# Substitutions at the interface of a minibinder and a GyrI-like protein

The target was a GyrI-like domain-containing protein from Bacillaceae: MKHTIVERDAFQVAGIKKEISCDNEDKDIQLLWGEATKSGIADLLVQLNNGQINGLLAIYDNYNETQNTWDYWIATQFHGNVPDELSSFEVPPSRWVVFEVHGLIPEAIENVWKQIDSGWLPSNGYETADIASLEVYKEFYPYHSDSYSEIWVPIR

The starting design was a 65-residue minibinder: MKRRFSFFSSALAAALFMLINAIYIRFGVKFDDEFIDSINDMSDEELRKALDELYEKYVKPDEEQ

Modelled complex:
């Protein structure tokens, strides 16, 4: 898989979040994107972005083994006073494997995740850090065969 | 067992919502609430068709100009 290793200091993200069940993940995510679209929050997030990571972020954090749930965010990197309608948190400093994702969404994203899940990190000598993972949507049109996105997996 | 590596990424509907937001930001075209609400009931085939139609209408002409 095409990838790079990057190091980033801690950074703040701002957005909306939802606890999603792994048993109903697609529906929970779909509903949150619909809310962000109708409310204008997705537009707000694009305008707020002022960090090195450009675009909208889908963030998976805080896996709960007991309930089989994640915290899922629709967010952007933003440093400053966070609007009242948004939540925020700080992503700790980390090294990252940045996987290149080329092609149509969701198929391209799913195919890269499947390869990651098949043991790519340990096979390449990496150990995952226990912090958030990111999907980075730098292009606003993730529906073209040439479309580009990224998956950021934190490593120790 | 960790579930962190079993991400099923953005749904096809999420991609359509992203495109709708991009069209609004770039072209000032706002889709009505009835259409946005209908996305929640679309099948995967309907979602892909909608993505293709919006891409062909708004994105492809802009990229080729």
């Amino acid at each position: 898989m095409k990838h790079t290793i990057v190091e980033r200091d801690a950074f703040q993200v701002a957005g909306i979040k939802k606890e999603i069940s792994c048993d109903n993940e697609d529906k929970d995510i779909q509903l949150l994107w619909g809310e962000a679209t109708k409310s204008g929050i997705a537009d707000l997030l694009v305008q707020l972005n002022n960090g090195q990571i450009n675009g909208l972020l889908a963030i998976y954090d805080n896996y709960n083994e007991t309930q089989n749930t994640w915290d899922y965010w629709i967010a952007t990197q933003f440093h400053g006073n966070v609007p009242d309608e948004l939540s925020s948190f700080e992503v700790p400093p980390s090294r990252w494997v940045v996987f290149e994702v080329h092609g149509l969404i969701p198929e391209a994203i799913e195919n890269v995740w499947k390869q990651i899940d098949s043991g790519w990190l340990p096979s390449n000598g990496y150990e995952t850090a226990d912090i958030a993972s990111l999907e980075v949507y730098k292009e606003f049109y993730p529906y073209h065969s040439d479309s580009y996105s990224e998956i950021w997996v934190p490593i120790r | 067992m960790k579930r962190r590596f079993s991400f099923f990424s953005s749904a096809l509907a999420a991609a359509l919502f992203m495109l709708i937001n991009a069209i609004y930001i770039r072209f000032g075209v706002k889709f009505d609430d009835e259409f946005i609400d209908s996305i929640n009931d679309m099948s995967d085939e309907e979602l892909r068709k909608a993505l293709d139609e919006l891409y062909e209408k708004y994105v492809k002409p802009d990229e080729e100009q």

In the starting complex, binder helix 1 lay across a largely nonpolar surface formed by target Trp33, Ile105, Pro106, Tyr137, Tyr141 and Pro142. Helix 2 met target Gln30, Thr37 and Lys38, while helix 3 reached Glu107 and the loop around Tyr143. All structures and binding outcomes reported here are computational predictions, not measurements. Each candidate was built from the running best and compared with it.

## L47K

L47K scored above the starting design and became the running best. In helix 3, binder Leu47 had made no lasting contact with the target, whereas lysine hydrogen-bonded to target Gln30. Its long side chain and terminal amine probably suited a polar partner that leucine could not engage.

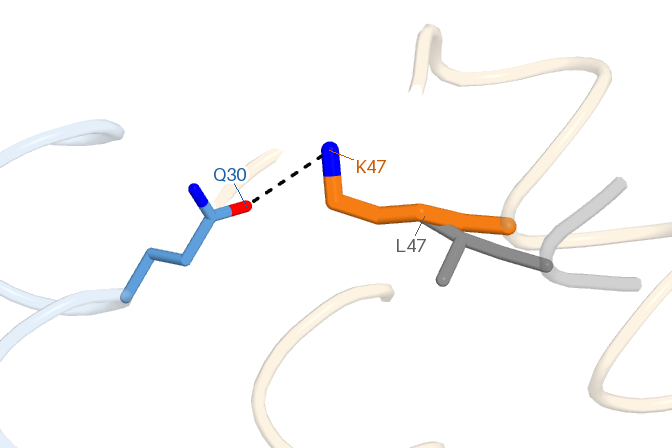
L47K beside target Gln30, with the old side chain in gray, the new one in orange and target residues in blue. Dashes in these pictures mark polar contacts in a single prediction; the text counts only contacts that most of the models share.

## S10N+D52M

The calculation disfavored S10N+D52M. In helix 1, binder Asn10 lay against target Asp26 and Ile29, as serine had, and hydrogen-bonded to the Asp26 backbone. In helix 3, methionine gave up the hydrogen bond from binder Asp52 to target Tyr143. That loss was a plausible cause, although neither substitution was examined alone.

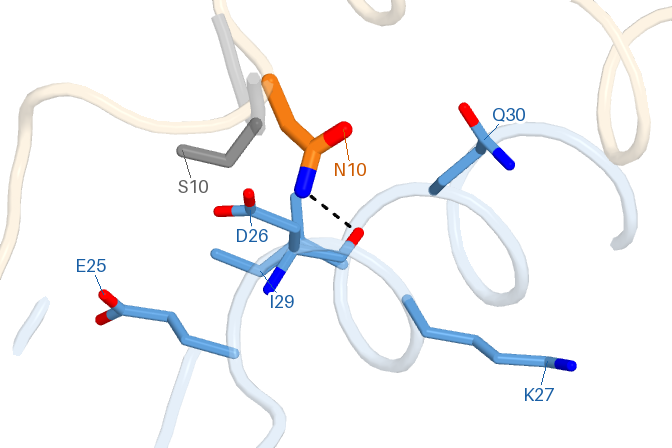
S10N near target Asp26, Ile29 and Gln30.

## S10A

S10A was predicted to stabilize the complex and was carried forward. Binder Ala10 kept serine's packing against target Asp26 and Ile29 and its backbone hydrogen bond to Asp26, so these contacts did not require the hydroxyl. Alanine's greater helix propensity may have supplied the benefit.

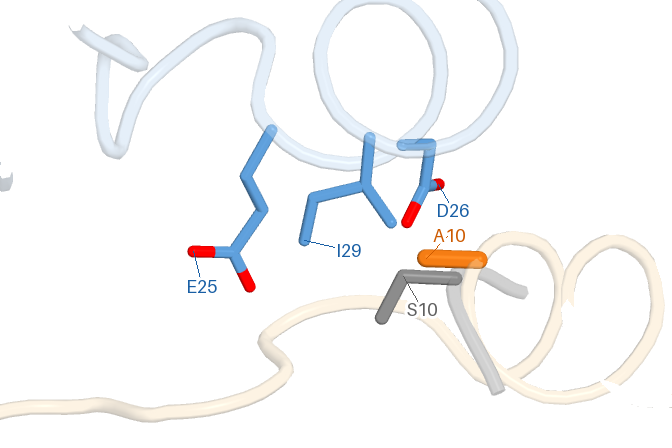
S10A with target Glu25, Asp26 and Ile29.

## A14L+I20L

Predicted affinity was lower for A14L+I20L, both in helix 1. Binder Leu14 retained alanine's contact with target Trp33 and also reached Tyr137, while Leu20 lost isoleucine's marginal contact with target Thr37. Crowding among the aromatic rings or altered packing within the binder could have outweighed the added contact.

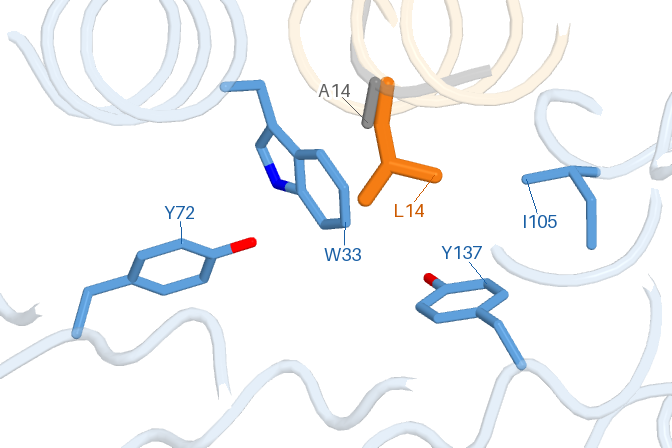
A14L among target Trp33, Tyr72, Ile105 and Tyr137.

## N21L

N21L scored level with the running best and was not retained. In helix 1, leucine exchanged the hydrogen bond from binder Asn21 to target Thr37 for packing against Asp43, while staying beside Ala42. Neighboring binder residues also lost contact with target Tyr141 and Asp43. Gains and losses apparently balanced.

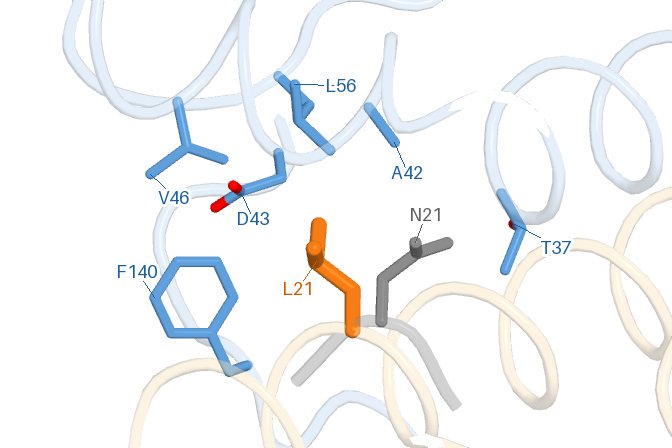
N21L near target Thr37, Ala42, Asp43 and Val46.

## R3N

R3N left predicted affinity essentially unchanged and was set aside. In the binder's N-terminal loop, Arg3 had only grazed target Asp117, and asparagine only grazed Glu25. Neither side chain appeared to contribute much.

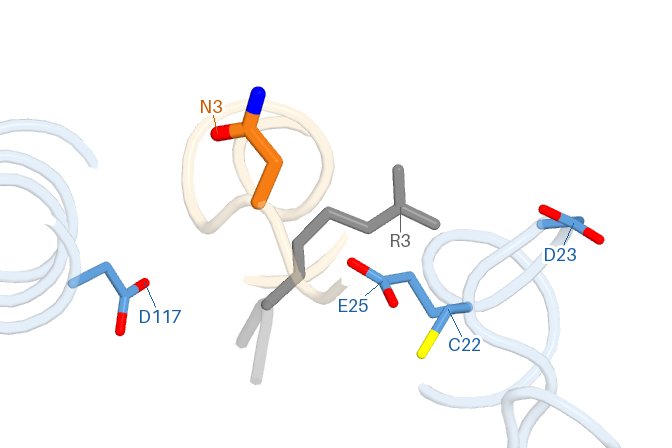
R3N with target Cys22, Asp23, Glu25 and Asp117.

## I20A

I20A was predicted to destabilize the complex. The faint contact between binder Ile20 and target Thr37 disappeared, and binder Leu19 and Ala22 disengaged from target Tyr141. Since isoleucine did so little at the interface itself, it may have served to hold helix 1 in place within the binder.

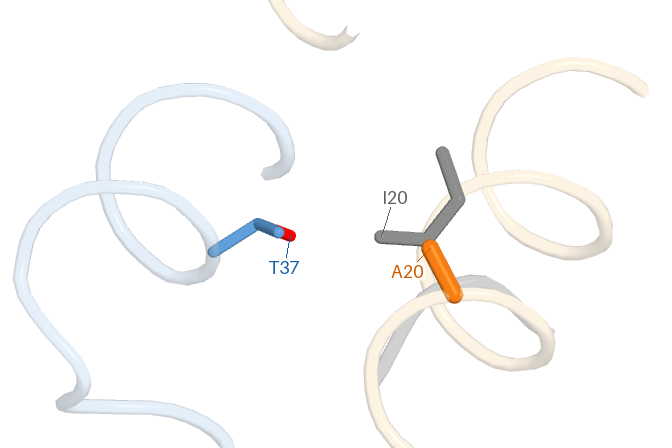
I20A beside target Thr37.

## I20T+L51I

The candidate I20T+L51I scored below the running best. Binder Thr20 still brushed target Thr37, and Ile51 in helix 3 rested on target Tyr143 as leucine had. Binder Asn21, however, lost its hydrogen bond and packing with Thr37. A smaller, polar residue at position 20 may have unsettled helix 1, but its effect could not be separated from that of L51I.

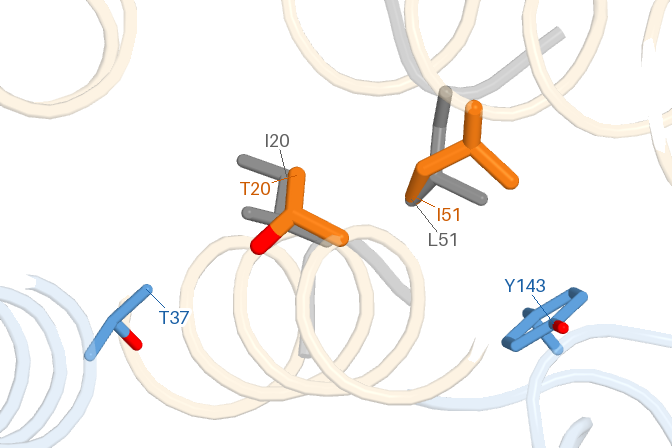
L51I and I20T with target Tyr143 and Thr37.

## D37S+D52K

D37S+D52K was disfavored by the calculation. In helix 2, the salt bridge from binder Asp37 to target Lys38 became a hydrogen bond from serine. Binder Lys52 made no stable contact where aspartate had hydrogen-bonded to target Tyr143. The loss of either carboxylate could have accounted for the result.

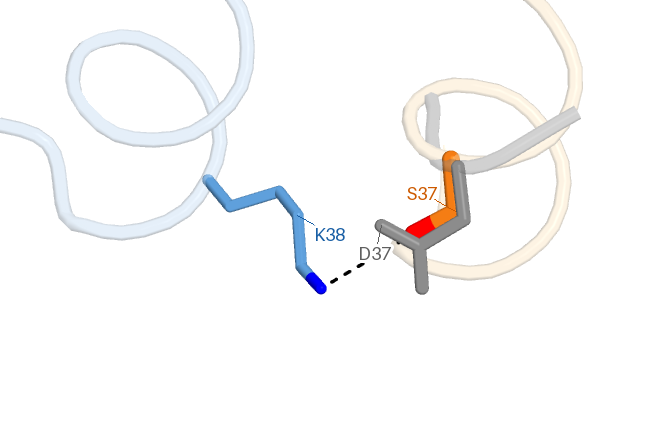
D37S beside target Lys38.

## S9R

With S9R, predicted affinity was lower. Early in helix 1, binder Arg9 kept serine's packing against target Asp26 and added a salt bridge, but the backbone hydrogen bond from binder Ala10 to Asp26 was lost. An ion pair on a flexible side chain may have been a poor exchange for that bond.

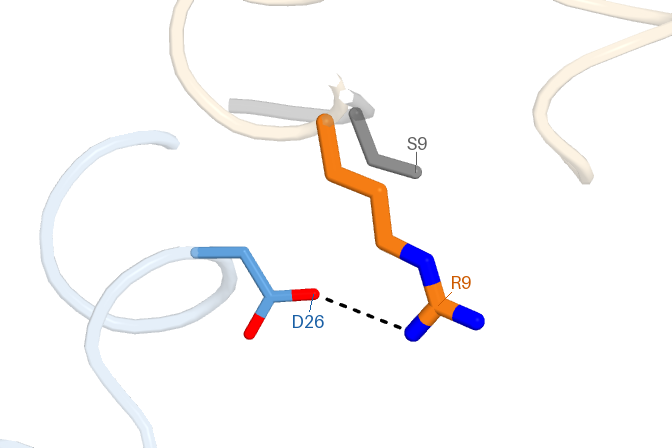
S9R beside target Asp26.

## I20P

I20P scored far below the running best. Proline lacked even isoleucine's light contact with target Thr37, and binder Met18, Asn21 and Ala22 lost packing against target Pro142, Thr37 and Tyr141, respectively. Proline cannot donate a backbone hydrogen bond and probably distorted the main interface helix.

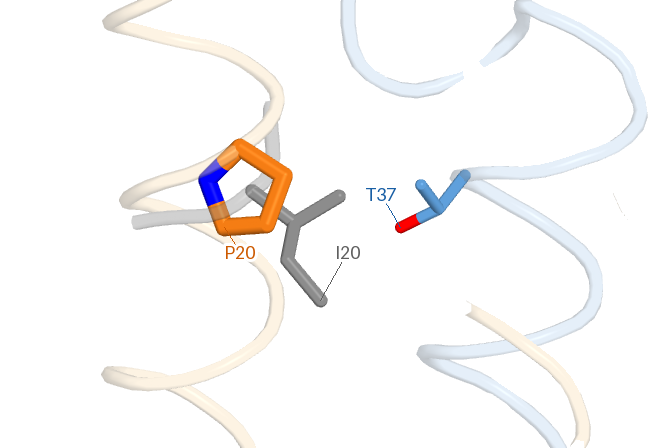
I20P beside target Thr37.

## R4L+A11G

R4L+A11G was neither favored nor disfavored by the calculation, and the running best stood. Binder Leu4 traded arginine's hydrogen bond to target Ser133 for packing against Trp113 and Asp117. In helix 1, binder Ala11 had rested on target Pro106, whereas glycine only skimmed it and Ile105. A gain in the loop may have offset a loss in the helix, or both effects may have been small.

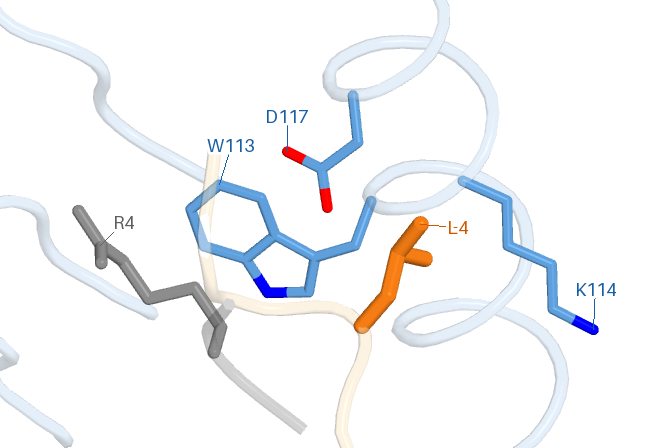
R4L near target Trp113, Lys114 and Asp117, with the old binder superposed on the new pose.

## K2Y

K2Y scored about the same as the running best and was not adopted. In the N-terminal loop, binder Lys2 had scarcely reached target Asp117, while tyrosine settled against Thr128. The likely flexibility of this segment may have limited the value of the new contact.

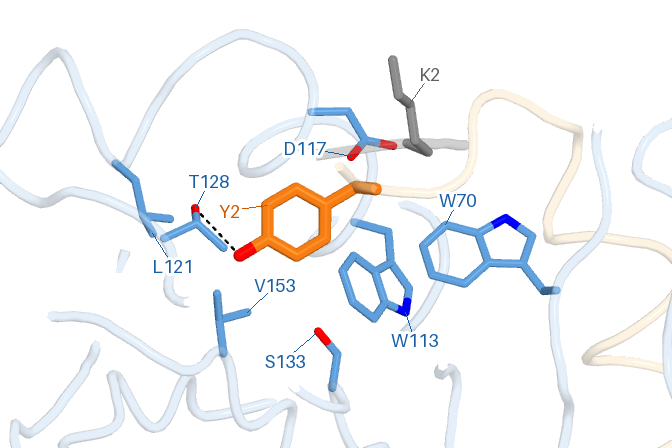
K2Y near target Trp113, Asp117, Thr128 and Ser133.

## A11G+I39H

A11G+I39H was predicted to destabilize the complex markedly. Binder Gly11 again loosened the contact with target Pro106. In helix 2, His39 hardly met target Gln30, like isoleucine before it, but adjacent binder Asn40 lost a hydrogen bond to Gln30. Because A11G had been tolerated alongside R4L, disruption of the binder's own packing by histidine was a reasonable suspicion, though I39H was never isolated.

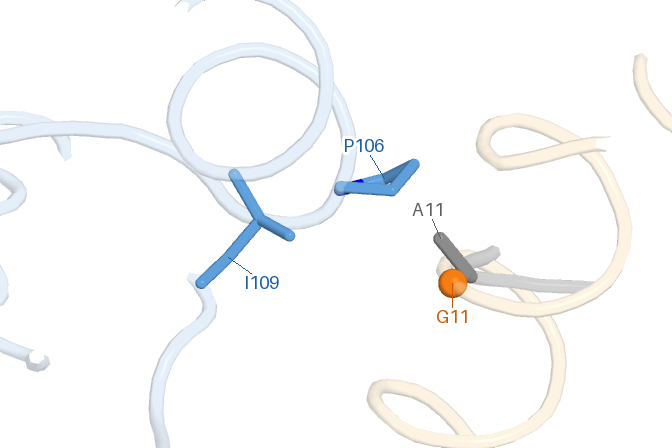
A11G with target Pro106 and Ile109.

## A11L+I36L

The calculation favored A11L+I36L, which became the running best. Binder Leu11 kept alanine's contact with target Pro106 and extended to Ile109. In helix 2, Leu36 preserved isoleucine's packing against target Thr37 and Lys38 but not Gly34. Binder Asn21 also moved its hydrogen bond from Thr37 to the target Asp43 backbone. Fuller coverage of the nonpolar patch offered an explanation, although the gain could be assigned only to the pair.

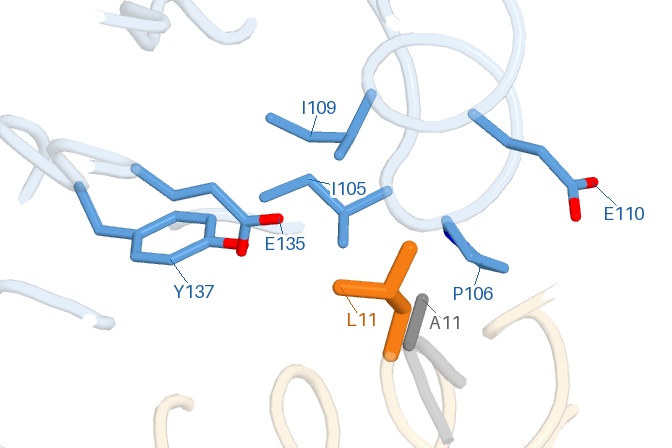
A11L near target Ile105, Pro106, Ile109 and Glu110.

## N21Q+N40D

N21Q+N40D lowered predicted affinity. Binder Gln21 hydrogen-bonded to the backbone of target Ala42 instead of Asp43. In helix 2, binder Asp40 gained a salt bridge with target Lys38 but lost asparagine's side-chain hydrogen bond to Gln30, and binder Asp33 came away from Lys38. Another carboxylate near this lysine may have merely competed with those already there.

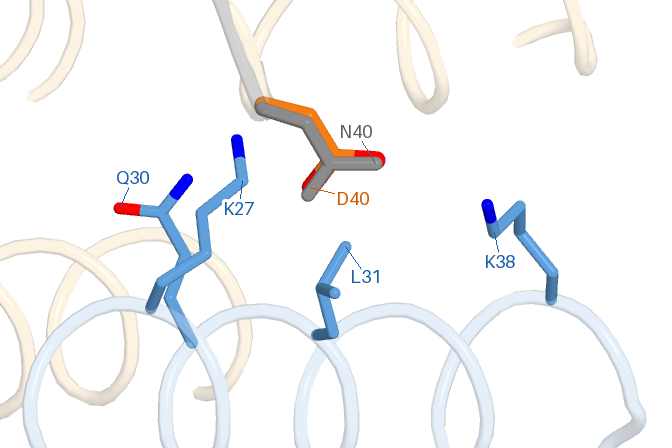
N40D with target Lys27, Gln30, Leu31 and Lys38.

## L19R+R26E

Predicted affinity was higher for L19R+R26E, and both helix 1 substitutions were kept. Binder position 19 stayed peripheral, with leucine brushing target Tyr141 and arginine brushing Leu104, Ile105 and Tyr143. Binder Glu26 lay against target Tyr143, whereas Arg26 had met Phe140. Binder Ala15 and Met18 gained contacts with target Pro106 and Tyr141, respectively, while Leu11 left Pro106 and Ala10 lost its hydrogen bond to Asp26. The helix appeared to have shifted, but the contacts did not clearly explain the gain.

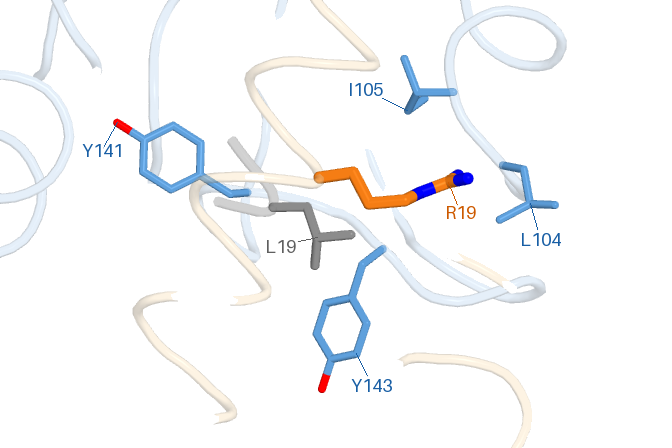
L19R with target Leu104, Ile105, Tyr141 and Tyr143.

## R4H

R4H made no appreciable difference to predicted affinity and was not kept. Binder Arg4 had only fleeting contact with target Glu25, and histidine found no steady partner, consistent with a loosely engaged loop.

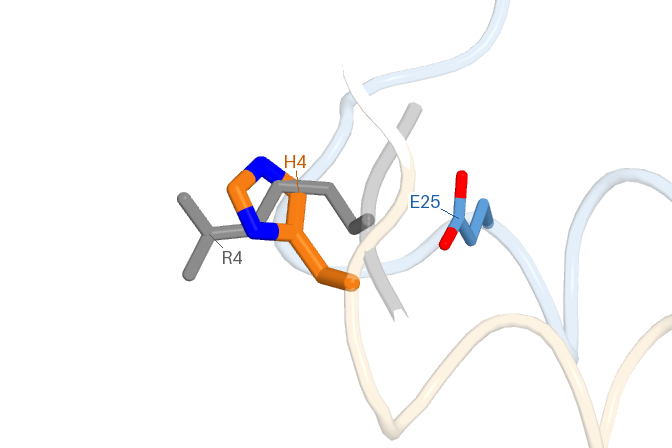
R4H beside target Glu25.

## The final design and the target's preferences

The best design overall carried S10A+A11L+L19R+R26E+I36L+L47K and scored far above the start, with a confidently predicted interface: MKRRFSFFSALLAAALFMRINAIYIEFGVKFDDEFLDSINDMSDEEKRKALDELYEKYVKPDEEQ

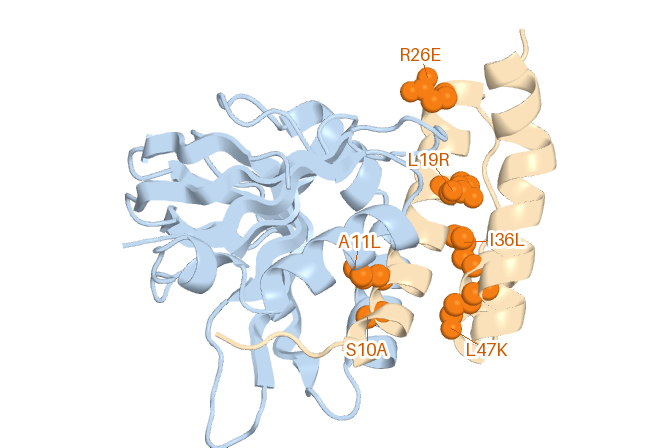
The whole final complex, with the target in pale blue, the binder in pale orange and side chains that differ from the start as orange spheres.

The predictions favored an unbroken helix 1 presenting a nonpolar face to the target. Binder Ala14, Phe17 and Met18 covered target Trp33; binder Leu11, Leu12 and Ala15 covered the target patch of Ile105, Pro106 and Ile109; and binder Met18, Ala22, Ile25 and Glu26 met the target loop bearing Tyr141 and Tyr143. Several of these positions were never varied. Alanine was preferred at position 10, whereas Leu11 with Leu36, and Arg19 with Glu26, were supported only as pairs. Around this core, the modelled interface relied on polar partners: binder Lys47 and Asn40 for target Gln30, Asp37 for Lys38, and Arg48 for Glu107.

The predictions argued against replacing binder Ile20, above all with proline, and against arginine at position 9. Candidates that enlarged Ala14 or replaced Asp37, Ile39, Asn40 or Asp52 were also disfavored, though each carried a second substitution. Changes to the N-terminal loop offered little, and a new salt bridge brought no predicted benefit in candidates that also lost an existing hydrogen bond.